A single arginine stands out among the acidic, aromatic and nonpolar side chains that make up most of this binding site. It belongs to the target, a hemerythrin-like domain-containing protein from Cyanophyceae, and the binder is a 125-residue nanobody. The structures and outcomes here all come from prediction, and real binding may differ.

Target sequence: MSFDMYSGNLHDAIHPHEEYLLAIAANAPKKYPELTALRDRFYDDPRISVEQCDALLHELIDLLSDHVNKNDIISVNLISRLLSFFSLARRSDRAIVCKSD

Starting nanobody: QVQLQESGGGLVQAGGSLRLSCAASGHTAYADTWGWFRQAPGKEREFVGAINLKDNSKSYADSVKDRFTISRDNAKNTVYLEMNNLKPEDTAVYYCAAGFFFRAPLPSPEGYTYWGQGTQVTVSS

Predicted starting complex, target first:
């Protein structure tokens, strides 16, 4: 029951216990507009454009900085994993395909 | 670790009232849907009620409608279950649960990611 993200053969997922991260972002939608938009479309099998991926990378870096300052290692590890996925996916210069169950 | 804590359970006479509290800490404080469930000995866990914090909508099981009320205190990250006109059949362990994005109907336990430890409510005749 996960939110799956694909860039060709590259894959990552947001699992149910990880969904809180998007809820955190949505509490500050002016700071995290693309993460908020992803949350709002979570069950609609969204596509993440190249431009949206660039914005998500910047938002995830900001989110990571906030959670390092809060000493929230669980969130730091999750954000870092997602940053790795989006950075590698960005190299393909095409939209990321998402599938929700 | 457990990030939901129920309190307020106990022994009460039929017709009496109790207020249960569910306090969230850590990541569960960001949940947008909160539910209450209960389980009596020898019975299946049953839905009691839920609140969606984004729009303040509430849902209750028919067996408790008009007697139980869910409310919240955003300042304290706490959801309450006010139980009035209690009956012996309300005797159960009461569980608080929290979800982020609903994937299932509110009465379905599968929609809730985090669960509390439970608090005993006993209603004597």

Residues are numbered sequentially along each chain, not by an antibody scheme. In the starting design, the binder's CDR1 loop sets His27 against the target's Tyr20 and Ile74, with hydrogen bonds to Asp72 and Ser75, and pairs Asp32 with the target's Arg39. CDR3 covers the target's Pro16, Glu19, Tyr20 and Tyr43. This design is the first lead, and each variant is built on, and compared with, the current lead.

Suppose p.Phe101Asp were introduced into CDR3. What would happen to predicted binding? It would probably weaken. The binder's Phe101 lies against the target's Glu19, Leu22, Arg39, Phe42 and Tyr43, whereas the variant cannot be placed reliably. Aspartate likely gives up that broad nonpolar contact while bringing a negative charge toward Glu19.

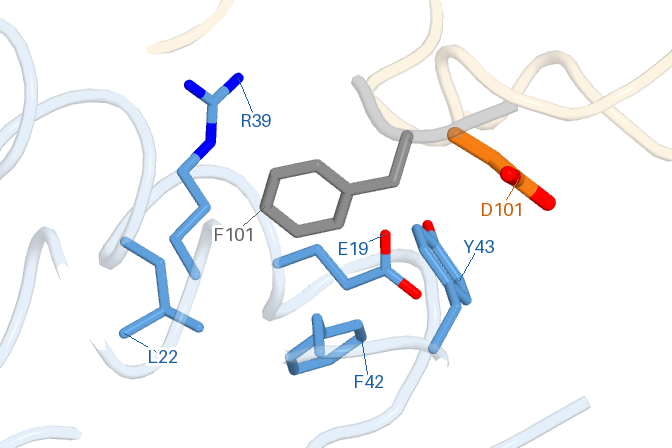
The p.Phe101Asp edit near the target's Glu19, Leu22, Arg39, Phe42 and Tyr43, with the old side chain gray, the new one orange and target residues blue. These views use one predicted model apiece and draw its polar contacts as dashes; only those that persist from model to model count as bonds in the text.

Does p.Tyr30Met/p.Tyr114Leu render the binder less effective in the prediction? Yes, less effective. Tyr30 in CDR1 rests on the target's Ile24, and Tyr114 in CDR3 grazes its His17 and Tyr20. With both rings replaced by aliphatic chains, the binding position becomes uncertain. Either edit could be responsible.

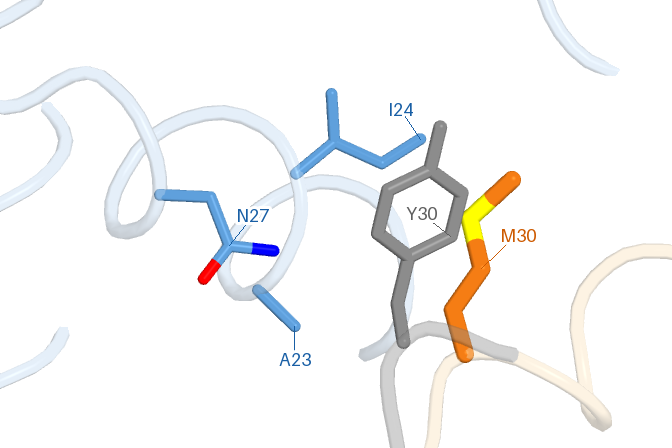
The p.Tyr30Met edit with the target's Ala23, Ile24 and Asn27.

Does the p.Tyr114His variant gain or lose predicted affinity? It loses affinity. The light touch on the target's His17 and Tyr20 gives way to an unsettled complex. Histidine is smaller and more polar than tyrosine, so a large ring may matter here more than its slight contact suggests.

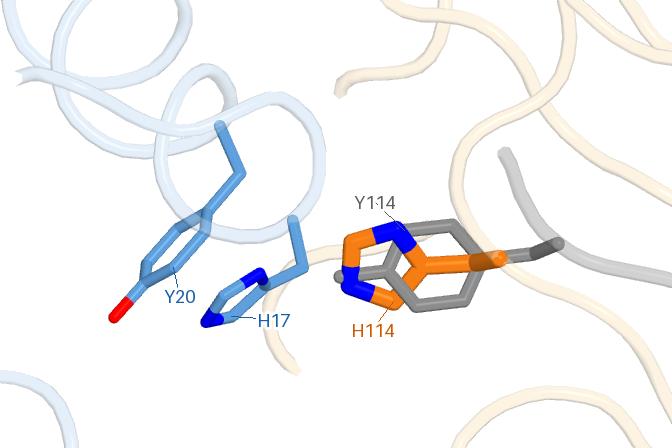
The p.Tyr114His edit with the target's His17 and Tyr20.

How does predicted affinity change with p.Phe100Val? It falls. Phe100 in CDR3 lies along a target helix, over Glu19, Tyr20 and Ala23, and no dependable binding position emerges with valine. Although still hydrophobic, valine is probably too short to cover that surface.

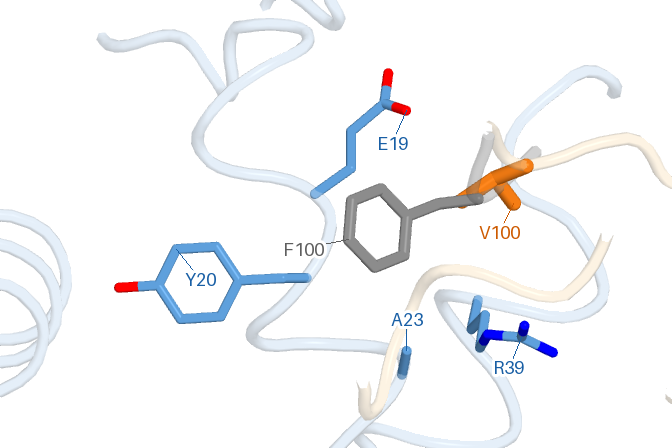
The p.Phe100Val edit, laid onto the earlier design's pose, with the target's Glu19, Tyr20, Ala23 and Arg39.

Is p.Tyr30Lys/p.Asp32Tyr predicted to improve on the current lead? No, it is a step backward. One edit puts a charge where Tyr30 meets the target's nonpolar Ile24, and the other removes the acid that forms a salt bridge with its Arg39. Either could explain why the variant finds no clear placement.

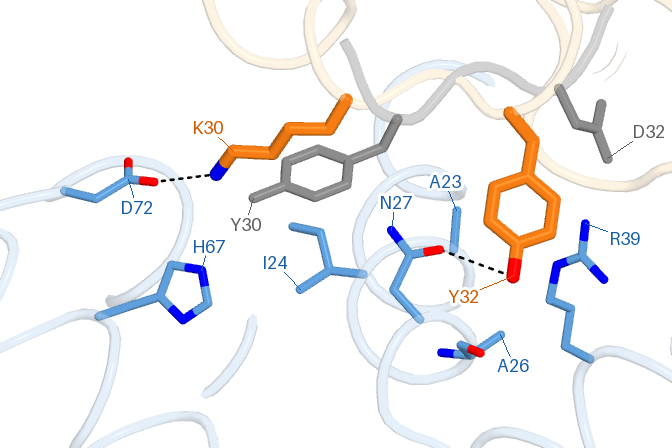
The p.Tyr30Lys/p.Asp32Tyr edits with the target's Ala23, Ile24, Ala26, Asn27, Arg39, His67 and Asp72.

Keep or toss p.Arg103Tyr, going by predicted binding? Toss; binding worsens. Arg103 in CDR3 forms a salt bridge with the target's Glu19, and both leans on and hydrogen-bonds to its Tyr43. The tyrosine variant docks only doubtfully, perhaps because a neutral ring cannot replace the charge pairing.

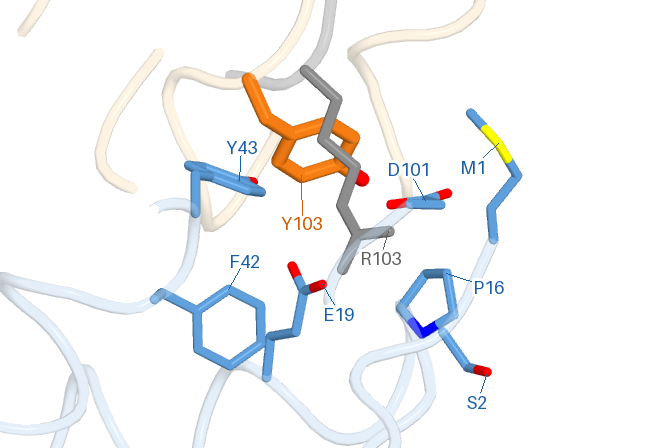
The p.Arg103Tyr edit, laid onto the earlier design's pose, with the target's Met1, Ser2, Pro16, Glu19, Phe42, Tyr43 and Asp101.

Suppose CDR3 carried p.Phe102Gly. What would binding be expected to do? It would probably weaken. Phe102 only brushes the target's Tyr43, so lost contact hardly explains why the complex becomes ill defined. Glycine may leave this stretch of the loop too flexible.

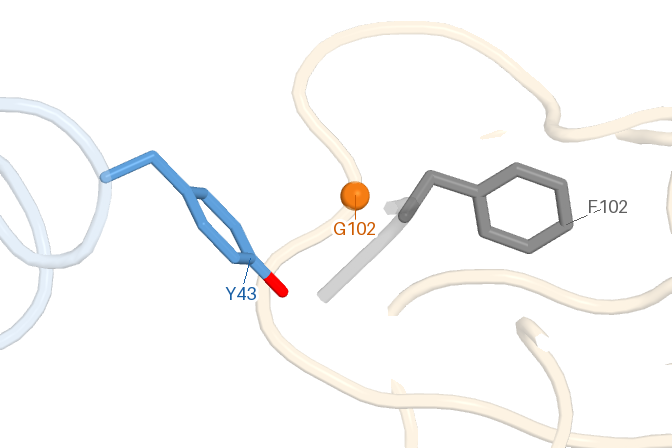
The p.Phe102Gly edit with the target's Tyr43.

Does p.Thr113Tyr make the binder less effective in the model? Yes, less effective. Thr113 in CDR3 sits against the target's Pro16, and with tyrosine there the nanobody has no reliable position. The larger side chain may crowd the start of that target helix.

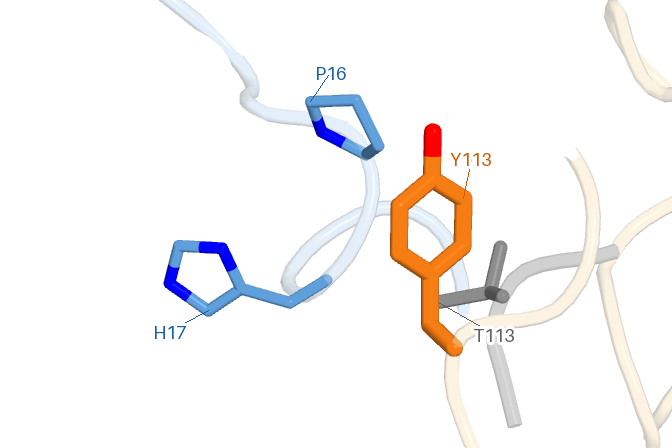
The p.Thr113Tyr edit with the target's Pro16 and His17.

Does the p.Phe102Arg variant gain or lose predicted affinity? Neither; it stays about the same. In place of a glancing contact with the target's Tyr43, Arg102 forms a salt bridge with Glu19 and a backbone hydrogen bond to Tyr43. Arginine seems to suit the acidic surroundings, but the new bonds bring no clear benefit, and the starting design remains the lead.

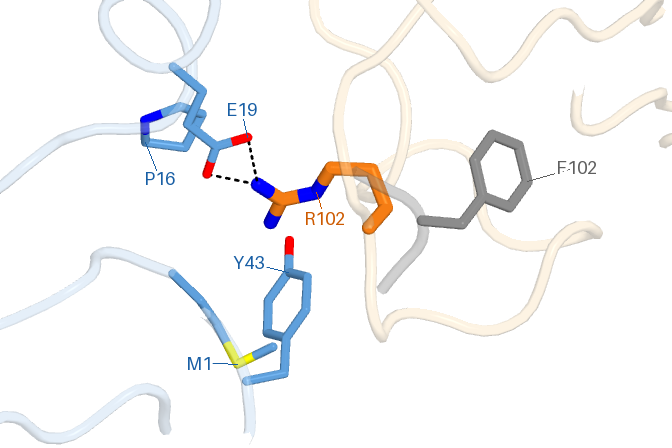
The p.Phe102Arg edit with the target's Met1, Pro16, Glu19 and Tyr43.

Describe the change in predicted affinity from p.Phe102Arg/p.Thr113Gly. It rises, and this variant becomes the current lead. Arg102 now lies against the target's Arg39 and Asp40, forming a salt bridge with the acid despite the like charge beside it. Gly113 only skims the target's Pro16 and His17, while the binder's Tyr114 settles onto Tyr20 and its Phe101 leaves Glu19, Leu22 and Arg39. Since the arginine alone changes little, removing the threonine side chain plausibly lets CDR3 reseat, though glycine is not tested alone.

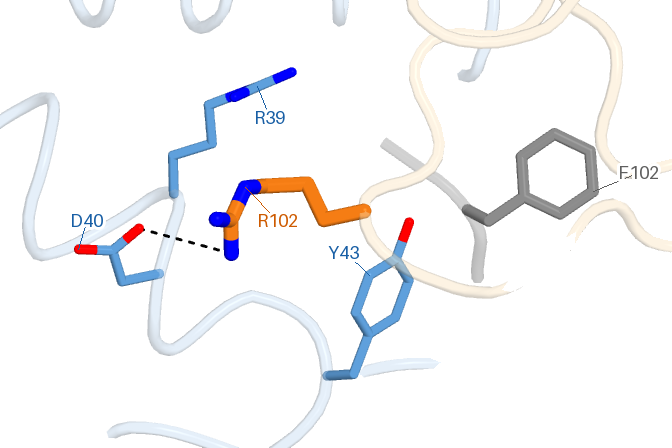
The p.Phe102Arg edit, with the old binder laid onto the new pose, near the target's Arg39, Asp40 and Tyr43.

Is p.Lys54Arg/p.Phe100Tyr predicted to be an improvement? No, it is a large step backward. Lys54 in CDR2 has no lasting target contact in the current lead, while Phe100 rests on the target's Glu19 and Tyr20. The variant cannot be placed with confidence. An added hydroxyl may fit poorly against that helix, but the two edits cannot be separated.

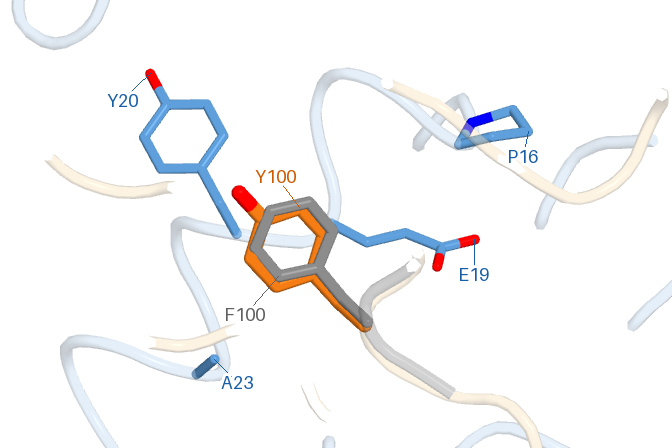
The p.Phe100Tyr edit with the target's Pro16, Glu19, Tyr20 and Ala23.

Keep or toss p.Phe100Asn, on predicted binding? Toss; binding worsens sharply. The ring covering the target's Glu19 and Tyr20 becomes a small polar amide, and the docking turns uncertain. Together with the valine result, this suggests that the position needs a broad nonpolar face.

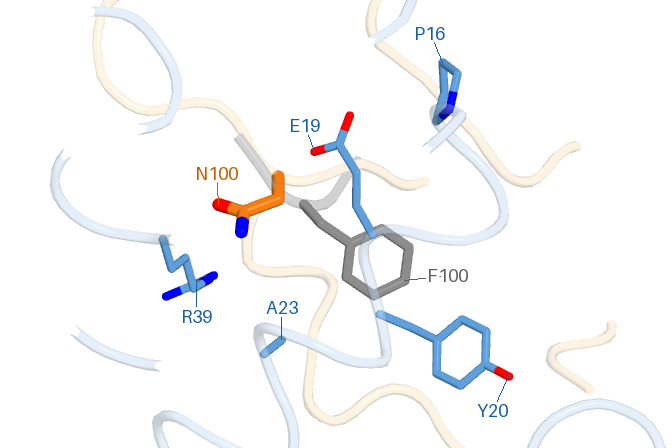
The p.Phe100Asn edit, laid onto the earlier design's pose, with the target's Pro16, Glu19, Tyr20, Ala23 and Arg39.

Suppose p.Arg102Lys/p.Gly113Arg were introduced. What would happen to predicted binding? It would probably weaken greatly, and no clear complex emerges. Lysine keeps the charge that pairs with the target's Asp40, but lacks the flat guanidinium group that can lie against its Arg39. Arginine at binder position 113 adds bulk beside the target's Pro16, as tyrosine did. Either edit may be at fault.

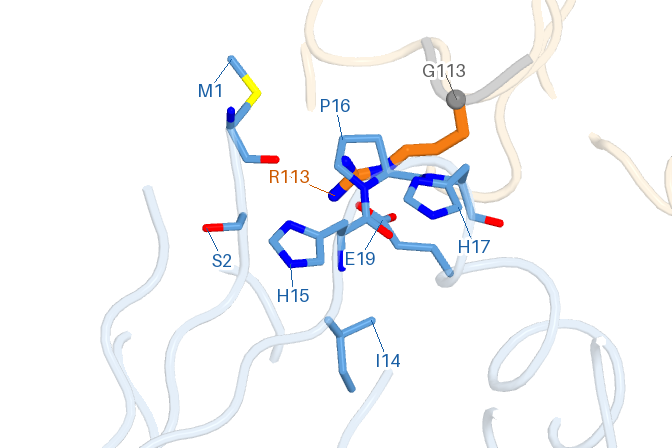
The p.Gly113Arg edit, laid onto the earlier design's pose, with the target's Met1, Ser2, Ile14, His15, Pro16, His17 and Glu19.

Does p.Tyr30Phe/p.Tyr112Leu leave the binder less effective in the prediction? Yes, far less. Tyr30 now meets the target's Ile24 and Asn27, while Tyr112 in CDR3 grazes its Pro16. The variant has no settled position, which these modest contacts do not readily explain. The lost hydroxyl at position 30 or the lost ring at 112 could matter.

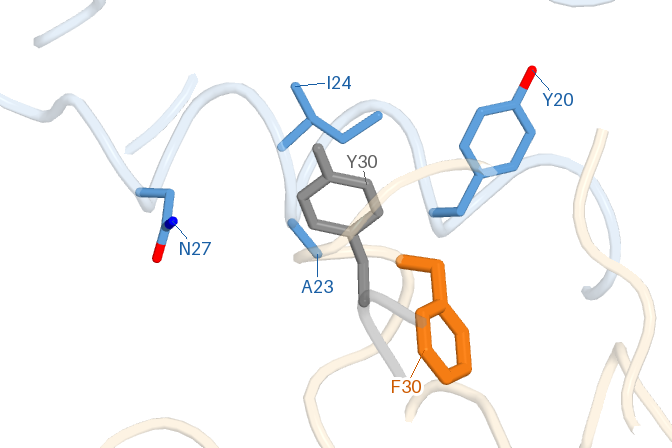
The p.Tyr30Phe edit with the target's Tyr20, Ala23, Ile24 and Asn27.

Does the p.Ser108Pro variant gain or lose predicted affinity? It gains affinity and becomes the current lead. Ser108 in CDR3 has no steady target contact, but Pro108 and its neighbor Pro107 both nestle against the target's Met1. The binder's Arg103 gains a salt bridge with Asp44, and its Arg102 trades the Asp40 salt bridge for a hydrogen bond to the Arg39 backbone. Proline probably offers methionine a nonpolar surface while stiffening the loop.

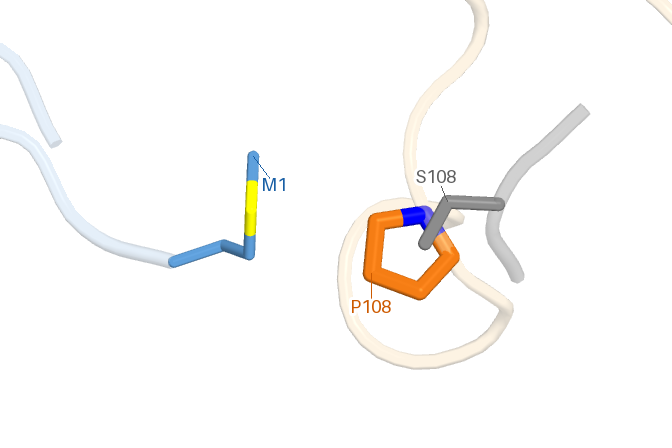
The p.Ser108Pro edit with the target's Met1.

How does predicted affinity respond to p.Asp32Glu/p.Tyr114Thr? It falls steeply. Glu32 preserves the salt bridge with the target's Arg39. Tyr114, however, had been lying on the target's His17 and Tyr20 and hydrogen-bonding to the His17 backbone, and threonine keeps none of this. Elsewhere, the binder's His27 leaves Ile74, its Arg102 switches from the Arg39 backbone to Asp40, and its Phe100 gains a backbone hydrogen bond to Arg39. The missing tyrosine is the likelier cause, though the longer acid may contribute.

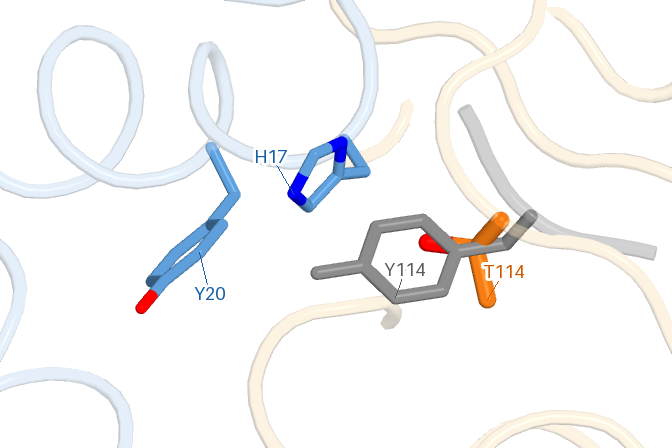
The p.Tyr114Thr edit with the target's His17 and Tyr20.

Is p.Thr28Ala predicted to improve on the current lead? Yes, and it takes over as lead. Neither threonine nor alanine at this CDR1 position makes steady contact with the target. The one new interaction is a backbone hydrogen bond from the binder's Phe100 to the target's Tyr43, so the effect seems indirect, and the contacts do not show how it arises.

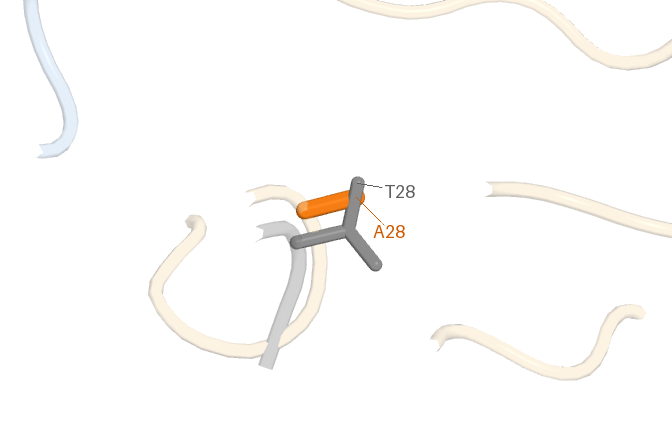
The p.Thr28Ala edit, with no target residue close enough to be drawn.

Keep or toss p.Phe101Asp in this background, going by predicted binding? Toss; binding worsens. Phe101 now only brushes the target's Tyr43, and aspartate makes fuller contact with it. Yet the binder's Arg102 loses its backbone hydrogen bond to Tyr43, and its Arg103 loses the salt bridge with Asp44. As in the starting design, a negative charge may sit badly near this acid-rich surface.

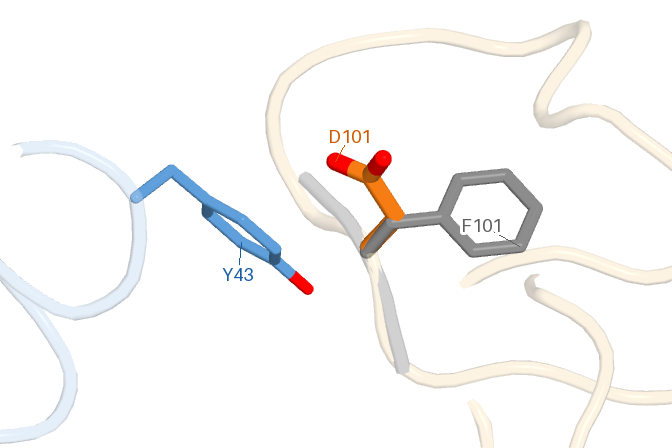
The p.Phe101Asp edit with the target's Tyr43.

The best design overall carries p.Thr28Ala/p.Phe102Arg/p.Ser108Pro/p.Thr113Gly. It is predicted to bind far better than the starting design, with a confidently modelled interface.

Final nanobody: QVQLQESGGGLVQAGGSLRLSCAASGHAAYADTWGWFRQAPGKEREFVGAINLKDNSKSYADSVKDRFTISRDNAKNTVYLEMNNLKPEDTAVYYCAAGFFRRAPLPPPEGYGYWGQGTQVTVSS

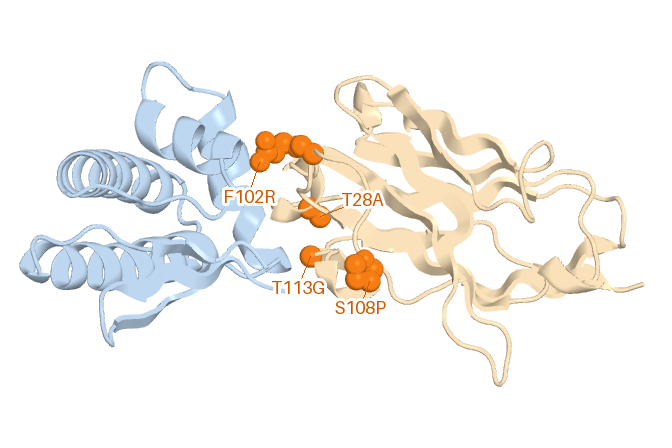
The whole final complex, with the target pale blue, the binder pale orange and side chains that differ from the start as orange spheres.

The predictions favor a binder that covers the target's helix from His17 to Ile24 with aromatic rings. Phe100 on Glu19 and Tyr20, and Tyr114 on His17, have support from single edits. Tyr30 on Ile24 also looks worth keeping, although it is only ever changed alongside another residue. The binder's His27, never edited, bridges the target's Tyr20, Asp72, Ile74 and Ser75.

Around the target's Arg39 to Asp44, the predictions favor an acid at binder position 32 for Arg39, an arginine at 103 for Tyr43 and Asp44, and an arginine at 102 when accompanied by glycine at 113. They also favor proline at 108 against the target's Met1 and, for unclear reasons, alanine at 28. They weigh against bulk at binder position 113 beside the target's Pro16, smaller side chains at 100 or 114, aspartate at 101, glycine at 102 and giving up the positive charge at 103.